# Interface substitutions in a minibinder against a bacterial conjugal transfer protein

Target, a bacterial conjugal transfer protein: MSQPKTLKKRIENRIARTKKTDVFLPRDFADLSGEDQILRALRSLVKDGSLMRLGYGVYARAMRSRISGRPIISSSNGFHSAALQALTKLGVAWEQSDSTKAYNEGRSTQIPVNPTVKVKTRFNRRLSDGRTELRVER

Starting minibinder, 90 residues: MYTSKEIKNFLIKVVEKAMNDPYVIGEETIDVVHMYEILKLMEVSDKELIRYTKNVHELAKGPYLKAFVKRLPKSMQKILFEIWKQVEKQ

Folding the sequences together gives this model.
């Protein structure tokens, strides 16, 4: 006989099964409970170090860094990939910045310091992992 | 022997090679990207740089990063081990 799983555990399990994205919004769990309960569970997962809050209502998989001991996004492409995934999940039309295009096309050897995108619509949310932030070109 | 600036600049070159190595995969990719972020994007004290360099040495004992180090030019391998020897004394 198994114990009923908590909301927190149900969310944790869904995150673990998800392969398509490293980024989660509260609405990804709306079928499980009400928004206040989901937000409390997400905050608890951030406290545990299993998630990192990138901005209002935006969460990414996290782990402890084996180099610094600090929480980091547990994605093979780091904050850059997570920020782009977040924009896509939020329905924000975006494209590569001129600096990213220059690097990818071999016209520059300088890797961009912060991820930079051009957006087609107004986007006012700050996305950050605490050290690196998403920059928006106009 | 090596200053913090020299260690940082050399490790950036090593990490850039690791980021482009097709055989550095899985969890080691997360570590490599994070070390790049530390070296290029963050302000890191000399003490933190030494500690992180020691931790990278431990990660390089894993099979994928150990193999990566062996694929480096021998001159770079020599410098890398000299740096590790130096920081392990601190």
């Amino acid at each position: 006989m198994s114990q009923p799983k908590t909301l927190k555990k149900r969310i944790e399990n869904r995150i673990a099964r998800t392969k398509k994205t490293d980024v989660f919004l509260p609405r990804d769990f709306a079928d499980l409970s009400g928004e206040d309960q989901i937000l409390r569970a997400l905050r608890s997962l951030v406290k545990d170090g299993s998630l990192m809050r990138l901005g209002y209502g935006v969460y990414a998989r996290a782990m402890r860094s084996r180099i610094s001991g600090r929480p980091i996004i547990s994605s093979s492409n780091g904050f850059h990939s997570a920020a782009l995934q977040a924009l896509t999940k939020l329905g924000v039309a975006w494209e590569q910045s001129d600096s990213t295009k220059a690097y990818n096309e071999g016209r520059s050897t300088q890797i961009p310091v912060n991820p930079t995108v051009k957006v087609k619509t107004r986007f006012n949310r700050r996305l950050s992992d605490g050290r690196t932030e998403l920059r928006v070109e106009r | 022997m090596y200053t913090s600036k020299e260690i940082k600049n050399f490790l950036i070159k090593v990490v850039e090679k690791a980021m482009n190595d097709p055989y550095v995969i899985g969890e080691e990719t997360i570590d490599v990207v994070h070390m790049y972020e530390i070296l290029k994007l963050m302000e890191v004290s000399d003490k933190e740089l030494i500690r992180y360099t020691k931790n990278v040495h431990e990660l390089a004992k894993g099979p994928y990063l150990k193999a990566f180090v062996k694929r480096l030019p021998k001159s770079m391998q020599k410098i890398l081990f000299e740096i590790w020897k130096q920081v392990e004394k601190q």

The site consists largely of loops and short strands. Binder helices 2 and 3 gather around target I67, with salt bridges to the nearby R66 and R70. Helix 2 also meets target S74 to S76 and the hydrophobic I111 and V113, while the loop after it reaches target R131.

All structures and binding outcomes here are predictions, with no experimental measurements behind them. Each mutant is built on and compared with the current lead, initially the starting design.

## 1. I38N

The I38N mutant looks like a step backward in the prediction. Binder I38, in helix 2, rests against target I67, whereas the mutant cannot be placed reliably on the target. A polar amide probably suits these hydrophobic surroundings poorly.

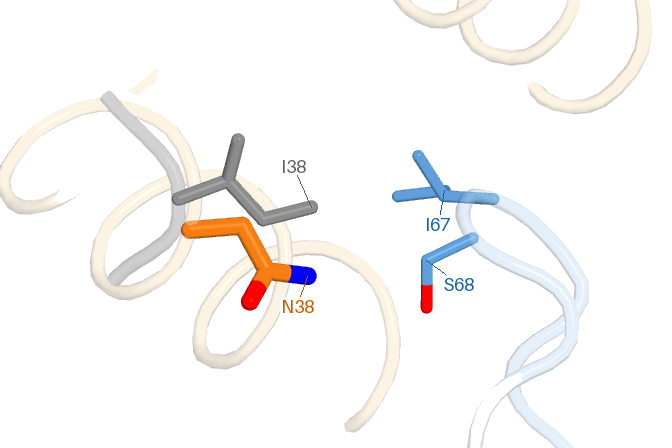
I38N is overlaid on the lead's pose near target I67 and S68, with the old side chain gray, the new one orange and target residues blue. In every panel, a dashed line is a polar contact in that particular model; some don't hold up in repeat predictions, and the text doesn't count them.

## 2. L41I+E48W

With L41I+E48W, the binder is expected to bind less avidly. Binder L41 in helix 2 contacts target V113, and E48 in helix 3 forms a salt bridge with target R70. The mutant's binding mode is uncertain, and altered branching, lost charge or added bulk could each contribute.

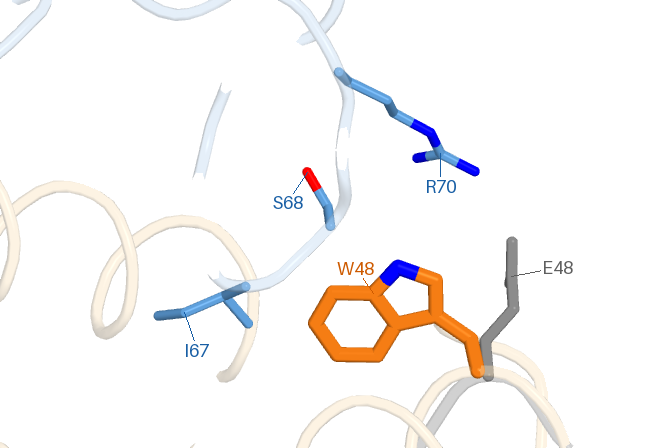
E48W is overlaid on the lead's pose beside target I67, S68 and R70.

## 3. L41K

All told, the L41K variant is predicted to bind more weakly. Lysine puts a charge where the binder's leucine meets target V113, and no dependable complex emerges. This suggests that the position needs a nonpolar side chain.

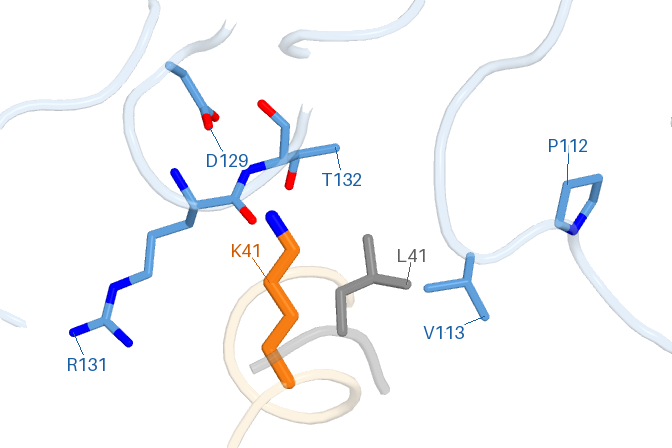
L41K is superimposed on the lead's pose near target V113, D129, R131 and T132.

## 4. E28D+Y52Q

In this model, E28D+Y52Q appears to leave the binder worse at binding the target. Binder E28 in helix 2 only grazes target R66, while Y52 in helix 3 lies against target I67 and S68. Losing the aromatic ring is the likelier cost, but the substitutions are not separated and the new contacts are unresolved.

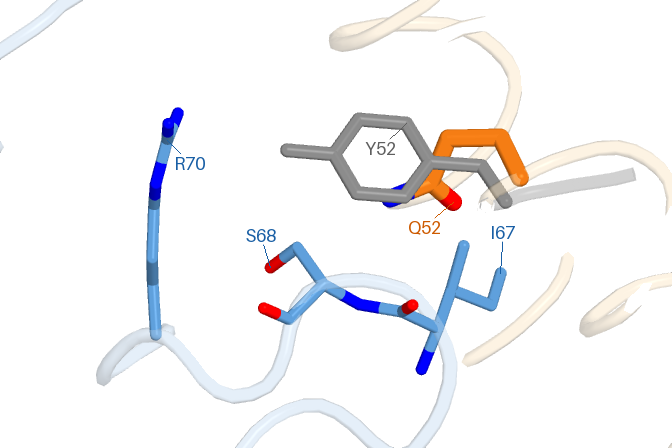
Y52Q is overlaid on the lead's pose beside target I67, S68 and R70.

## 5. H34M+E37M

The H34M+E37M mutant is a predicted setback. In binder helix 2, H34 hydrogen-bonds to target S65 and contacts I72, while E37 brushes target G78 and F79. Methionine reproduces neither the polar ring nor the charge, so either change may matter, and the mutant has no clear placement.

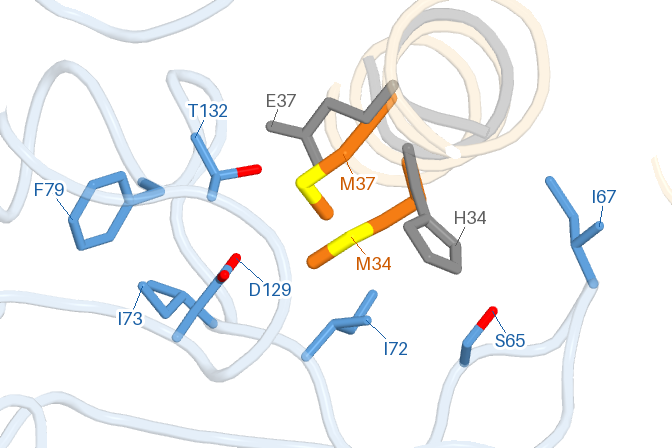
H34M+E37M is superimposed on the lead's pose near target S65, I72, F79 and D129.

## 6. V33W

With V33W, the modelled binder may well bind far more avidly. Binder V33, in helix 2, scarcely reaches target S76 and G78. Tryptophan lies against both and extends to target N77, H80, Y103 and I111. Its broad ring appears to fill space that valine leaves empty, linking separate parts of the site. This mutant becomes the current lead.

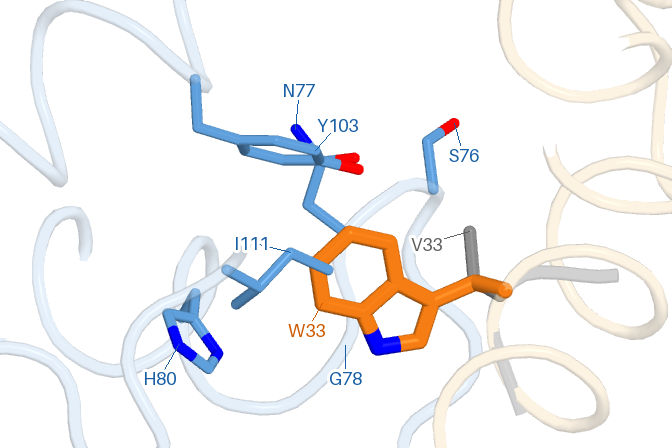
V33W is shown among target S76, N77, G78, H80, Y103 and I111.

## 7. D31G+M42E

Overall, the D31G+M42E variant is computed to bind much more weakly. Binder D31 in helix 2 forms a salt bridge with target R66, and the loop residue M42 leans on target R131. Glycine removes the bridging charge and may loosen the helix, but this pair alone, with its uncertain structure, cannot assign the loss.

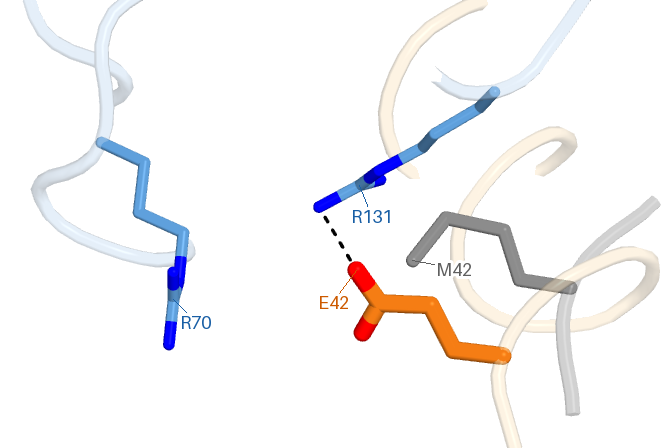
M42E is shown with target R70 and R131.

## 8. R51L+L59F

In this model, R51L+L59F leaves the binder far worse at binding. In binder helix 3, R51 has only marginal contact with target I67 and S68, whereas L59 sits against target R66 and I67. Phenylalanine may crowd that loop, although no reliable complex confirms this and R51L may contribute.

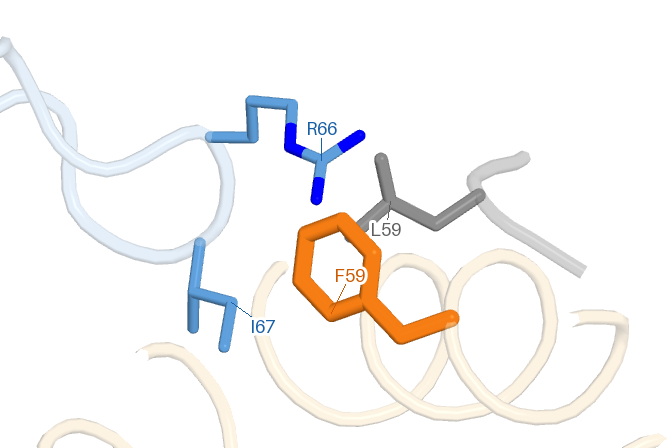
L59F is shown beside target R66 and I67.

## 9. Y52E

The Y52E mutant looks like a large step backward in predicted binding. Binder Y52 covers target I67 and S68, and with glutamate the binder finds no convincing position. Even with target R70 nearby, a negative charge seems a poor replacement for the ring's packing surface.

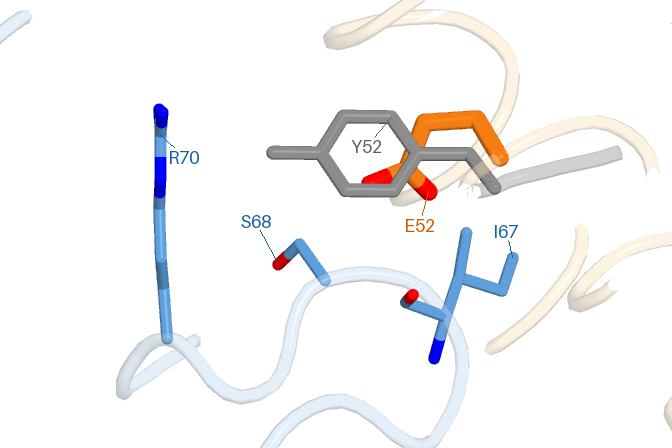
Y52E is overlaid on the lead's pose near target I67, S68 and R70.

## 10. Y36R

With Y36R, the binder is expected to bind far less avidly. In the current lead, Y36 of helix 2 contacts target I111 and hydrogen-bonds to the backbone of T109. The arginine's contacts are undetermined, but a flexible, charged chain probably cannot fill both roles.

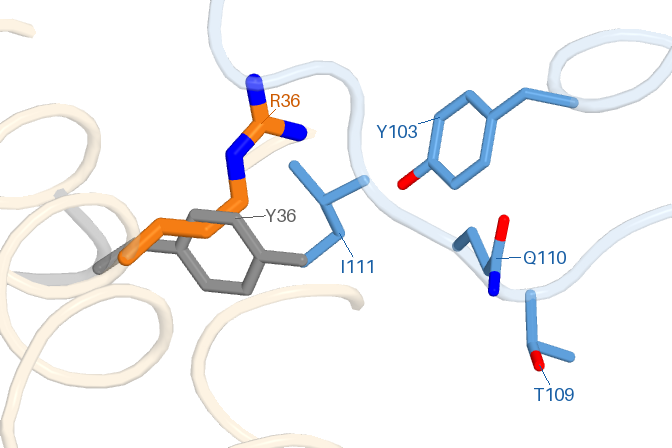
Y36R is shown with target Y103, T109, Q110 and I111.

## 11. N55Y

All told, the N55Y variant has much weaker predicted binding. Binder N55, in helix 3, both touches target I67 and hydrogen-bonds to its backbone. The mutant lacks a well-defined complex, plausibly because tyrosine is too large to keep this close polar contact.

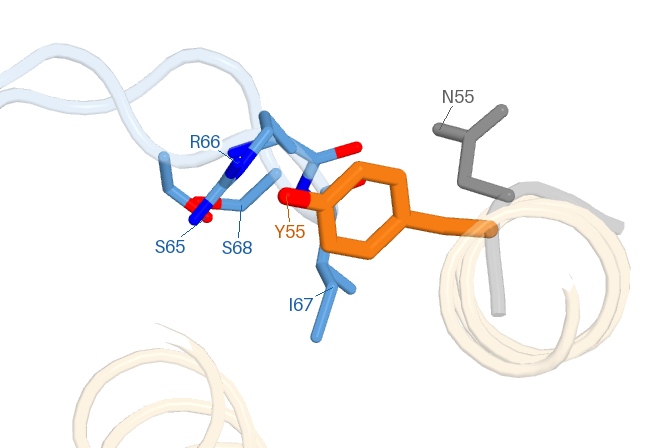
N55Y is superimposed on the lead's pose beside target S65, R66, I67 and S68.

## 12. Y52G+L59N

In the model, Y52G+L59N appears to impair binding severely. Both helix 3 residues normally flank target I67, with Y52 also meeting target S68 and L59 meeting target R66. The mutant's placement is unresolved. Loss of nonpolar cover around the target loop is a reasonable explanation, though each substitution's share is unknown.

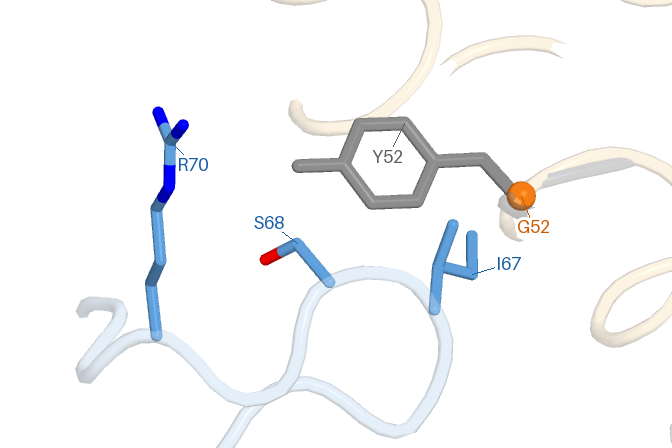
Y52G is overlaid on the lead's pose near target I67, S68 and R70.

## 13. I30L+E48W

The I30L+E48W mutant is a large predicted setback. Binder I30 in helix 2 fits against target M63, S74 and S75, and binder E48 pairs with target R70. No trustworthy arrangement is found for the mutant. Both mutants containing E48W fare worse, but each also reshapes a hydrophobic contact, so the cause stays open.

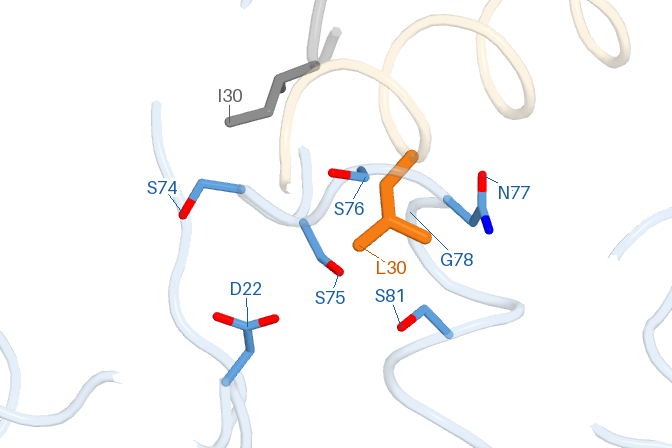
I30L is superimposed on the lead's pose near target S74, S75 and S76.

## 14. H34D+Y52L

With H34D+Y52L, the modelled binder may well bind far less avidly. In the current lead, H34 hydrogen-bonds to target S65 and S68 and touches I72, while Y52 lies over target I67 and S68. The smaller replacements may fail to span these contacts, although the mutant's geometry is uncertain and neither is tested alone.

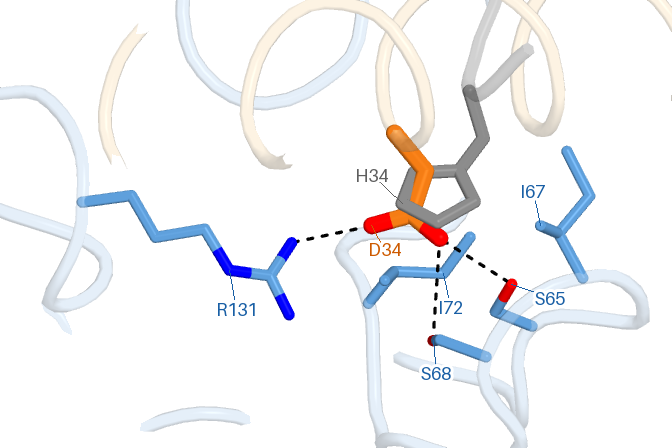
H34D is shown with target S65, I67, S68, I72 and R131.

## 15. M19L+M42E

Overall, the M19L+M42E variant is predicted to bind more strongly. Where binder M42 simply rests on target R131, E42 forms salt bridges with both R70 and R131. In helix 1, L19 contacts target I111 in place of methionine's partner, Y103. Binder N20 gains a hydrogen bond to target Y103, and binder Y36 reaches target V113.

Binder I38 loses its contact with target I67, and binder E48 its bridge to target R70. An acid between two arginines is a plausible benefit, but the credit belongs to the pair. The result also points to D31G as the likelier problem in mutant 7. Both substitutions join V33W in the current lead.

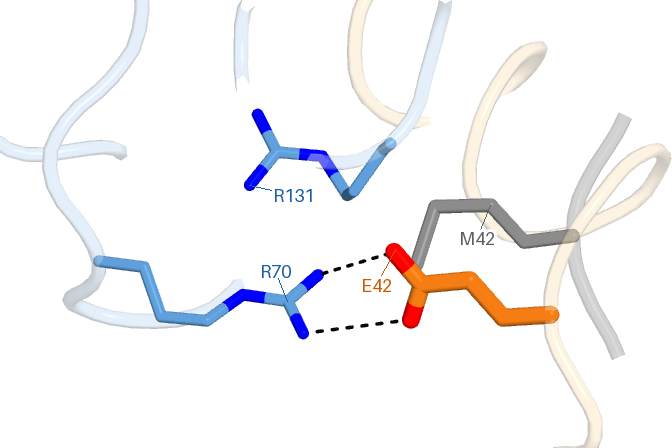
M42E is shown beside target R70 and R131.

## 16. N20R+W33F

In this model, N20R+W33F appears to leave the binder no better or worse at binding. In helix 1, R20 gives up asparagine's hydrogen bond and only skims target Y103 and T109. Binder F33 keeps contact with target N77, G78 and V113, trading I111 for S76, and binder Y52 gains a hydrogen bond to target R70. A smaller aromatic ring may suffice, or gains and losses may cancel. The current lead is retained.

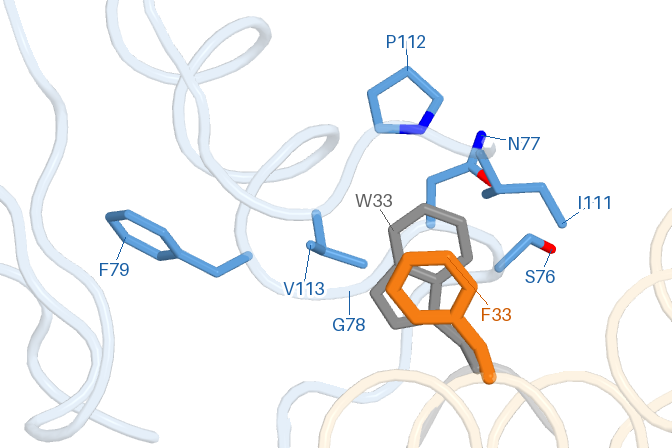
W33F is shown among target S76, N77, G78, I111 and V113.

## 17. T29R

The T29R mutant looks like an improvement in predicted binding. Binder T29, in helix 2, hydrogen-bonds to target S76. Arginine lies along S76 and hydrogen-bonds to its backbone and to target N77, so its reach probably suits this polar loop. Elsewhere, binder E27 gains contact with target M63, and D31 replaces H34 as the binder's hydrogen-bond partner for target S65. T29R is carried forward.

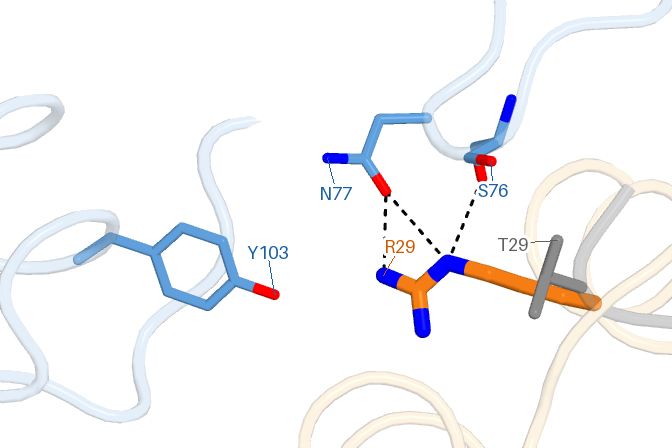
T29R is shown with target S76, N77 and Y103.

## Final design

The best design is M19L+T29R+V33W+M42E, which is predicted to bind far better than the start and has a confidently modelled interface.

Final sequence: MYTSKEIKNFLIKVVEKALNDPYVIGEERIDVWHMYEILKLEEVSDKELIRYTKNVHELAKGPYLKAFVKRLPKSMQKILFEIWKQVEKQ

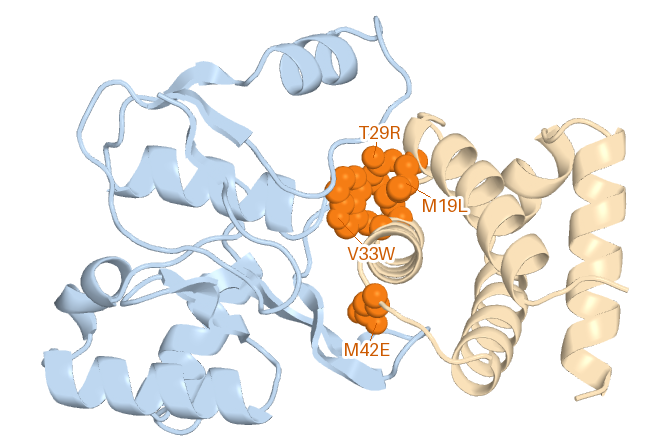
The final complex shows the target in pale blue and the binder in pale orange, with side chains that differ from the start as orange spheres.

## What this target wants from a binder

The predictions favor a large aromatic residue at binder position 33, against target N77 and G78. Tryptophan gives the clearest single gain, and phenylalanine holds level when paired with N20R. They also favor arginine at binder position 29 for target S76 and N77. Glutamate at 42, between target R70 and R131, is favored together with leucine at 19, against target I111.

Around target I67, the preferred binder supplies nonpolar cover from M35, Y52, V56 and L59, plus a backbone hydrogen bond from the compact N55. Binder D31 and H34 add polar contacts along target S65 to S68, and binder I30 covers target M63. Target I111 and V113 are best served by an aromatic Y36 and an aliphatic L41 on the binder.

The single substitutions argue against charge at binder positions 36, 41 and 52, a polar amide at 38 and bulk at 55. Changes at 30, 31, 34, 48 and 59 also accompany weaker predicted binding, but only in pairs, so their individual importance is less certain.